Student: The target is a DUF3788 domain-containing protein from Chloroflexota. Where does this 78-residue minibinder sit on it?

Target sequence: MTDERLLDRNNPPEPELIRQLIGDEAFSLWEQVNQYLQKQYPDFQGGMTYYNAQRGWGQDYRKGAQRLCMLFPERGGLTAFLTLSQDGEEAAQARIRYFNARLRTLLNQPSALPQGRWLWMRLEDYTDLVSLKLLLEITSSYPK

Starting binder: HLSPEEKMAKLREARRLYVNQNRELMQLLRGTSDPQERRELRHALQVLYETFRQAARNIFGDEEGSEIAQAYYDLANN

Here is the predicted structure of the unmutated complex.
């Protein structure tokens, strides 16, 4: 596999393909974040979904039309995608000092949206997972 | 499976991340008297510790990893 993402719409990935793409260390993190989401957000259904030709396959956590987040395996790692509402963004900004440096940097970038933001959060070490857990706790009260 | 050297390298990095972020959050906690902010910071510290503990368990196994994580928790917070 030479692509950065799993882009073949006709080839839903098996766990071993995900492990091969992201590596053993990131696969441990992948398992931890999926187990966390399943335990803490049981009303959200997880499922491997093809997002589009640019982003490819990801594990989508949804409750009806409401998406909690989506996890995209990519070469050497994974990225969490979240859409923050205006209220969720404000709550996260008010608590920005609770997050690790990587998430603080992302929240300081300009948003492409007039209200709220799309957040593409690379997970490389467990402090990224800490920040994601805290962010989801803050923003799940303000669904978009 | 990891060699002992690889396990120690991973622990060293996991500990560095824990100590640094724990220090930052503790500084925030010491700097506020607002009860809601204090509750949120204590929760953030708890999430940090439990996530570090899981990282240690992934490196050394459940019992040894938990003992290691508890030892670093005690050092950082006592």
């Amino acid at each position: 596999m030479t692509d950065e993402r799993l882009l073949d719409r006709n080839n839903p990935p098996e766990p071993e393909l995900i492990r091969q793409l992201i590596g053993d260390e990131a696969f441990s993190l992948w398992e931890q974040v999926n187990q966390y989401l399943q335990k803490q957000y049981p009303d959200f259904q997880g499922g491997m979904t093809y997002y589009n030709a640019q982003r490819g396959w990801g594990q989508d956590y949804r409750k009806g039309a409401q998406r909690l987040c989506m996890l995209f395996p990519e070469r050497g790692g994974l990225t969490a995608f979240l859409t923050l509402s205006q209220d969720g963004e404000e709550a996260a900004q008010a608590r920005i000092r609770y997050f690790n440096a990587r998430l603080r940097t992302l929240l300081n970038q300009p948003s492409a949206l007039p209200q709220g933001r799309w957040l593409w959060m690379r997970l490389e070490d467990y402090t990224d997972l800490v920040s994601l857990k805290l962010l989801l706790e803050i923003t799940s009260s303000y669904p978009k | 499976h990891l060699s002992p050297e690889e396990k120690m390298a991973k622990l060293r990095e996991a500990r560095r991340l824990y100590v640094n972020q724990n220090r930052e959050l503790m500084q925030l906690l010491r700097g506020t008297s607002d009860p809601q902010e204090r509750r949120e910071l204590r929760h953030a510290l708890q999430v940090l510790y439990e996530t570090f503990r899981q990282a240690a368990r992934n490196i050394f196994g459940d019992e040894e990893g938990s003992e290691i994580a508890q030892a670093y928790y005690d050092l950082a917070n006592n």

Tutor: The site is mostly helical. The target offers two aromatic rings, Y98 and Y126, and the hydrophobic V130 and L134, along with charged residues such as R95, R97, R104 and E137. The binder meets them with its first two helices. Every structure and binding effect discussed here is computed, not measured.

Student: The first step is L41W in the binder's second helix, where leucine rests against target Y98. What happens?

Tutor: Predicted affinity is much lower, and no reliable bound arrangement emerges. Tryptophan may be too bulky for the space beside that ring. The starting design remains the running best.

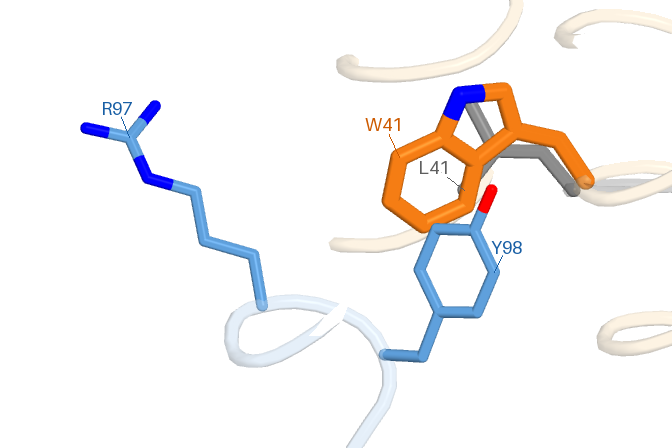
L41W near target R97 and Y98, with the old side chain in gray, the new one in orange and target residues in blue. Dashes in these pictures mark polar contacts in a single prediction; the text counts only contacts that most of the models share.

Student: What about L28D, V47E and L48F together? Binder L28 touches target R97, V47 touches target V130, K133 and L134, and L48 also meets V130.

Tutor: Predicted binding is greatly reduced, so the swaps are dropped. The binder cannot be placed with confidence. A carboxylate against hydrophobic residues or a crowded phenylalanine could be costly, but the three effects cannot be separated.

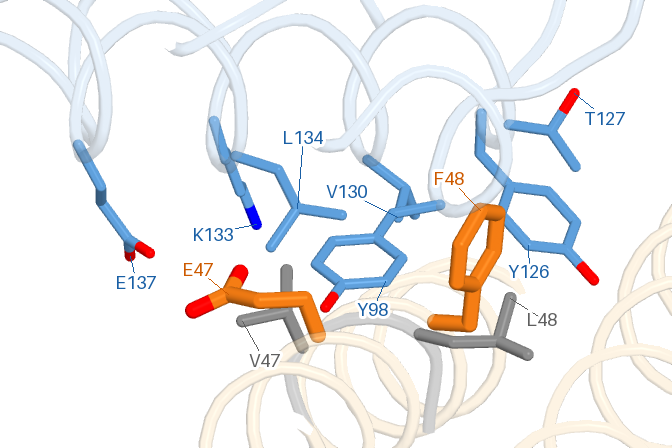
V47E and L48F laid onto the earlier design's pose, with target residues including V130, K133 and L134.

Student: Next come A14G, L17F and N58A. In the first helix, A14 makes a backbone hydrogen bond to target Y126, and L17 lies against target D125, Y126 and T127. In the second, N58 hydrogen-bonds to target S28.

Tutor: Predicted affinity increases, and this becomes the running best. G14 keeps the backbone bond, F17 contacts target N100, Y126 and T127, and A58 only grazes S28. Binder Q21 gains hydrogen bonds to the target backbone at R97 and Y98, and binder E24 now leans on R97, while binder V47 and Q54 lose their packing with target V130 and Q32, respectively. The helix may settle better, though this step credits no single swap.

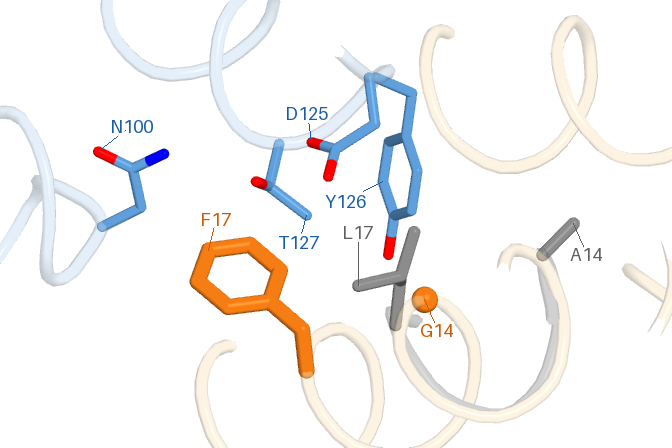
L17F and A14G beside target N100, D125, Y126 and T127.

Student: Then Q21Y replaces the glutamine that has just reached the backbone of target R97 and Y98. How does that fare?

Tutor: Predicted binding is improved, and Y21 is carried forward. It hydrogen-bonds to target S131 and the backbone of Y98 and N100, and nestles against target F99, N100, T127 and V130. Binder F17 gives up N100, and binder E24 loses R97. Tyrosine probably suits this spot between a target loop and helix because it offers both a broad ring and a polar hydroxyl.

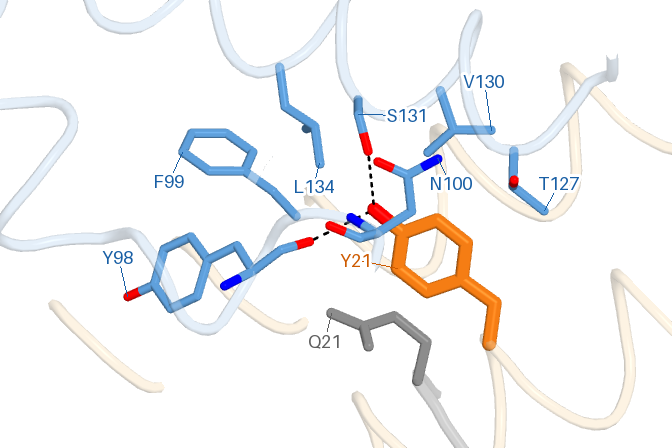
Q21Y among target residues including Y98, F99, N100, V130 and S131.

Student: What do V47Y, L48Y and A58N do? At this point V47 touches target K133 and L134, L48 touches target V130, and A58 brushes target S28.

Tutor: They are expected to hurt badly and are discarded. There is no dependable complex to inspect. Asparagine was accommodated at 58 in the starting binder, so crowding by the two tyrosines is a plausible, unproven cause.

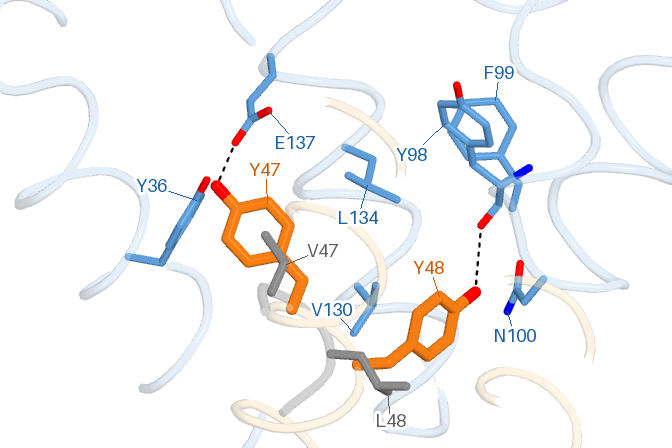
V47Y and L48Y with target residues including Y98, V130, L134 and E137.

Student: And Y21L, putting leucine where the tyrosine packs and hydrogen-bonds around target N100 and S131?

Tutor: Predicted affinity decreases sharply, and the binder's placement becomes uncertain. Leucine's branched, nonpolar side chain may fit this partly polar spot poorly. The running best keeps Y21.

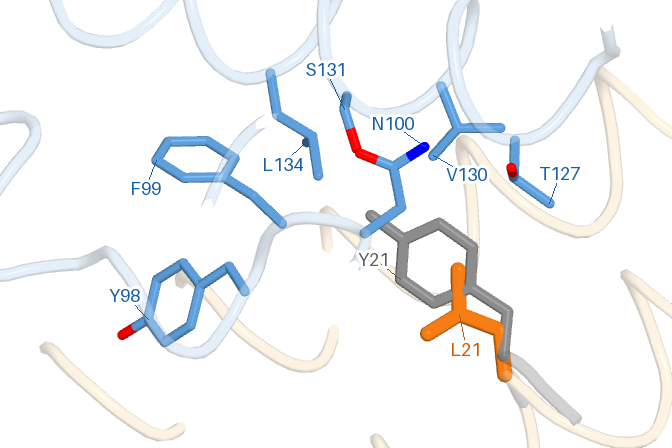
Y21L laid onto the earlier design's pose, with target residues including F99, N100 and S131.

Student: The next step combines K10E, L28E and T51V. K10 lies against target E25, and L28 against target R97. T51 contacts target Y126, L129 and V130 and hydrogen-bonds to K133.

Tutor: Predicted affinity is far lower, with no trustworthy pose, and none of them is kept. Glutamate at 10 could repel target E25, and valine lacks threonine's hydroxyl for bonding to target K133. Either might contribute, as might L28E.

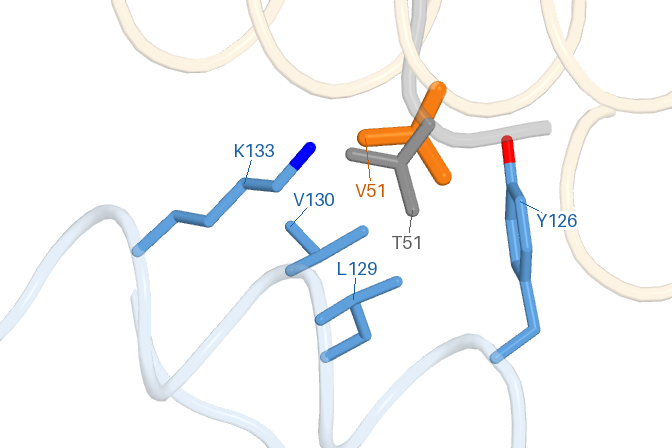
T51V beside target Y126, L129, V130 and K133.

Student: What about N20D? That asparagine in the first helix has no lasting contact with the target.

Tutor: Predicted affinity is higher, so D20 joins the running best. It makes no lasting contact either, so the contacts do not explain the gain. Longer-range attraction to the site's arginines is one possibility.

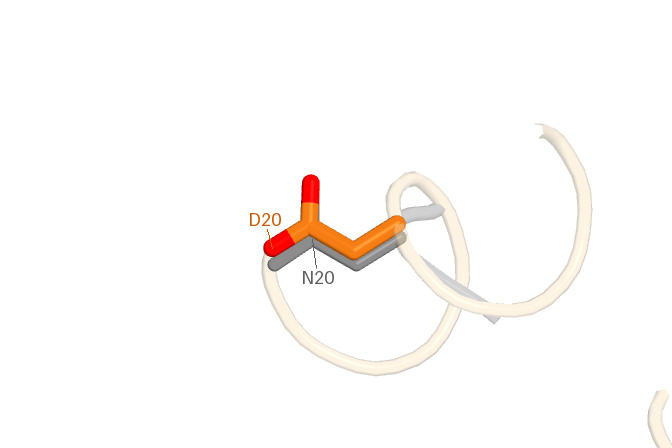
N20D on the binder, with no target residue close enough to be drawn.

Student: Now take E40D, L48V and F52P, all in the second helix. E40 packs against target R95 and Y98, with a salt bridge to the first and a hydrogen bond to the second. L48 touches target V130, and F52 touches target Y126.

Tutor: Predicted binding is strongly reduced, and the running best stands. D40 keeps the salt bridge and touches Y98 but loses the hydrogen bond. V48 hardly reaches V130, and P52 has no stable contact. New contacts from binder Y21 to target Y98 and binder Q54 to target K133 do not make up for it. Shorter side chains and a proline within a helix are both plausible causes.

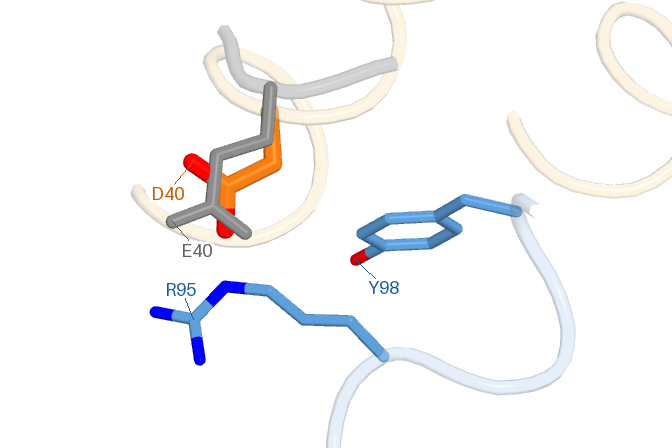
E40D beside target R95 and Y98.

Student: How about L25I? This first-helix leucine sits against target Y98.

Tutor: Predicted affinity decreases a great deal, so L25 stays. Isoleucine makes no consistent contact with the target. It is the same size as leucine but branches closer to the backbone, which probably gives it the wrong shape to reach the ring.

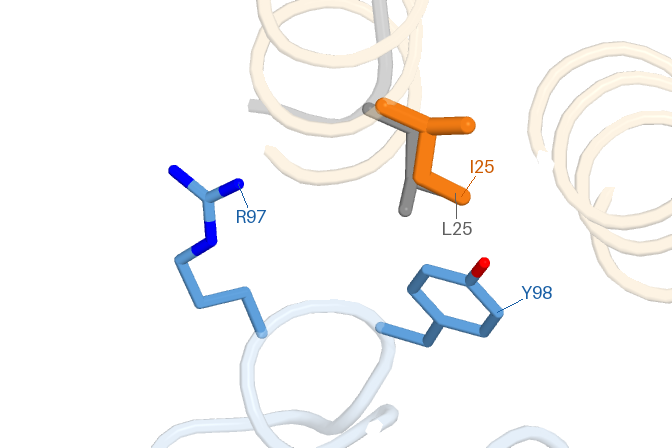
L25I near target R97 and Y98.

Student: What does Y21P do? The tyrosine still has its hydrogen bonds and its packing against target F99, N100, T127 and V130.

Tutor: Predicted binding is essentially unchanged, and the running best retains Y21. Proline only skims target T127. Binder R16 gains a salt bridge to target D125, while binder K10 and F52 lose their packing with target E25 and Y126, respectively. The new bridge might compensate in part, but the contacts do not explain why proline is tolerated when leucine is not. Losing tyrosine's contacts therefore cannot be the whole story for Y21L.

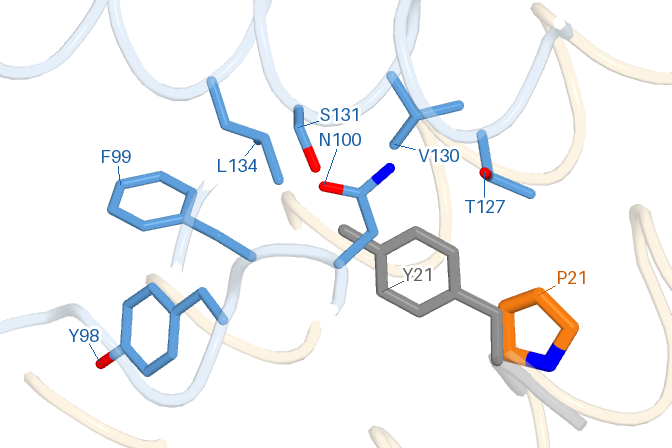
Y21P with target residues including N100, T127, V130 and S131.

Student: Next are Y21D, T51L and Q54S. Besides that same tyrosine, they replace T51, which touches target Y126, L129 and V130 and bonds to K133, and Q54, which just brushes target Q32.

Tutor: This set is expected to hurt severely and is left behind. No convincing pose is found. Burying an aspartate near target V130 or losing the threonine hydroxyl might matter, but neither is tested alone.

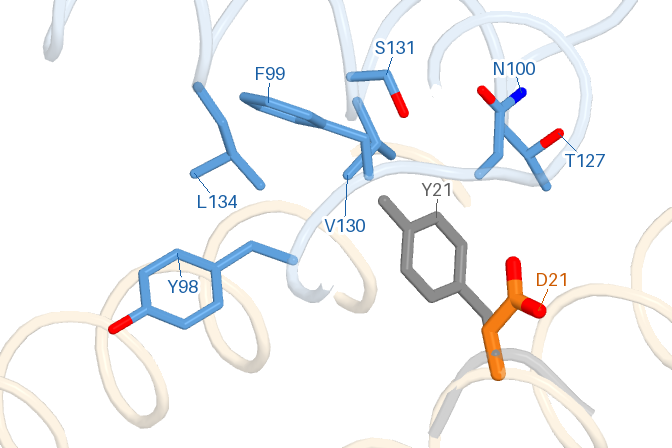
Y21D laid onto the earlier design's pose, with target residues including N100, V130 and S131.

Student: G14A restores the starting residue where glycine's backbone bonds to target Y126. What follows?

Tutor: Predicted affinity is lower, so G14 stays. Alanine keeps the backbone bond, but binder K10 no longer packs against target E25. This isolates a benefit of glycine in the current design. Alanine usually stabilizes helices better, but here its methyl group may prevent a close approach.

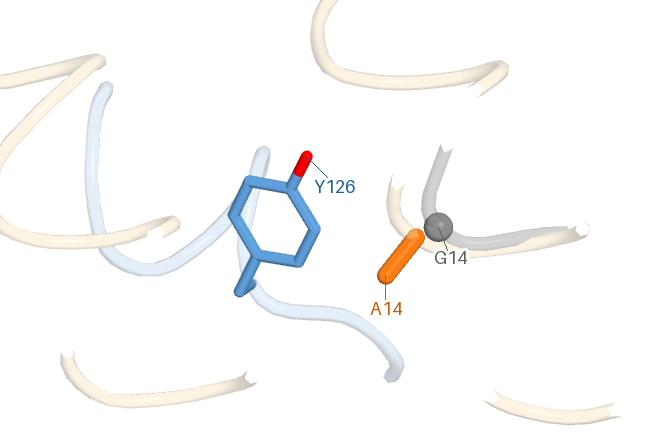
G14A beside target Y126.

Student: What about E24M, E37H and A55I? Binder E24 and E37 form salt bridges with target R104 and R97, respectively, and A55 rests on target Y126.

Tutor: Predicted binding is reduced by a wide margin, leaving the pose unresolved and the running best as it was. Removing two acidic partners of the arginines could be responsible, as could crowding Y126 with isoleucine.

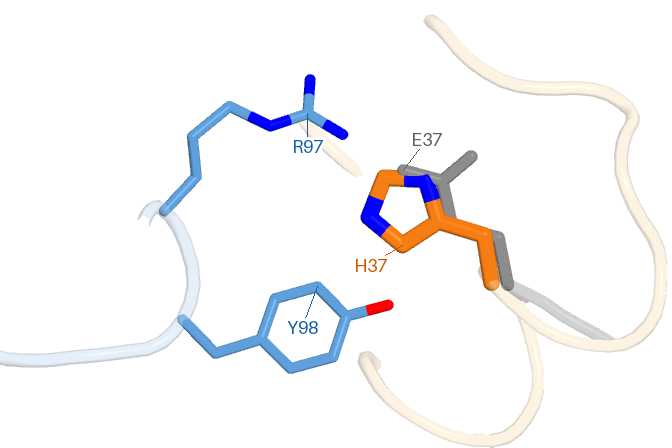
E37H laid onto the earlier design's pose, near target R97 and Y98.

Student: And H43R, in the second helix? The histidine both touches target E137 and hydrogen-bonds to it.

Tutor: Predicted affinity is much lower, and H43 is retained. Arginine forms a salt bridge with E137, but the packing is gone. The compact ring probably fits better than a long, flexible chain, even one of complementary charge.

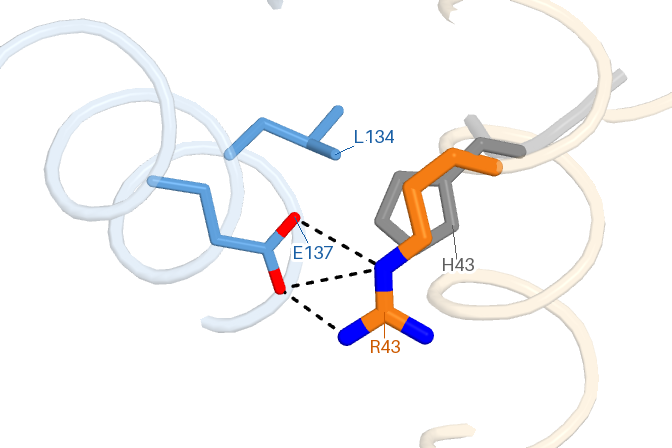
H43R near target L134 and E137.

Student: What happens with L25K, at the leucine resting on target Y98?

Tutor: The swap is expected to hurt and is not kept. Lysine still touches Y98 and hydrogen-bonds to the target backbone at R97 and F99, but its charge sits near target R104. Binder Y21 loses its bonds to target N100 and S131 and its packing with T127. Binder E37 gains packing with target R97, and binder A55 a backbone bond to target Q32. Repulsion and a shifted interface may outweigh the gains, while keeping Y98 may explain why lysine costs less than isoleucine.

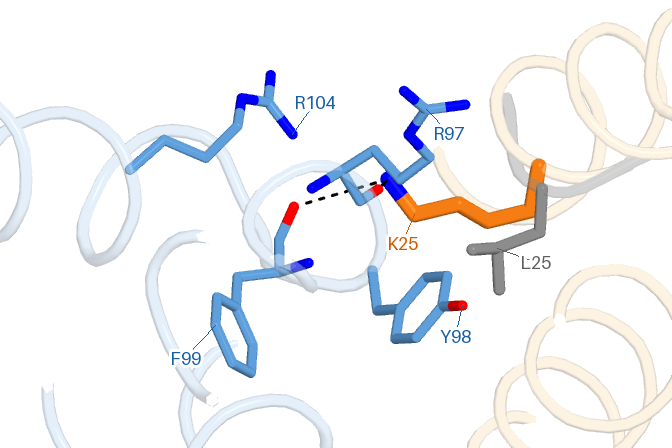
L25K with target R97, Y98, F99 and R104.

Student: Which design is best overall?

Tutor: The one carrying A14G, L17F, N20D, Q21Y and N58A. Its predicted affinity is far higher than the starting binder's, and its interface is modelled with confidence.

Final binder: HLSPEEKMAKLREGRRFYVDYNRELMQLLRGTSDPQERRELRHALQVLYETFRQAARAIFGDEEGSEIAQAYYDLANN

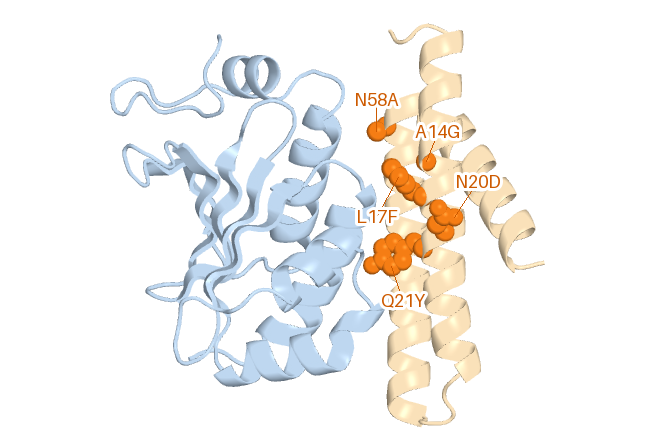
The whole final complex, with the target in pale blue, the binder in pale orange and side chains that differ from the start as orange spheres.

Student: So what does this target want from a binder?

Tutor: The predictions favor two helices fitted closely around the target's Y98 and Y126. Against Y98, they favor leucine at binder positions 25 and 41. Against Y126, they favor glycine at 14, accompanied by F17, T51, F52 and A55. Binder V47 and L48 cover the hydrophobic patch around target V130. At binder position 21, tyrosine is preferred to glutamine or leucine, although proline does about as well. Histidine at 43 suits target E137, and aspartate at 20 is expected to help without steady contact. Binder glutamates 24, 37 and 40 pair with target R104, R97 and R95, respectively.

The evidence is firmest at positions 14, 20, 21, 25, 41 and 43, since the others change only in groups. The predictions argue against tryptophan at 41, isoleucine or lysine at 25, and arginine at 43. More tentatively, they disfavor aromatic bulk at 47 and 48, acids at 28, proline at 52, and removing the threonine hydroxyl at 51 or the charges that face the target's arginines.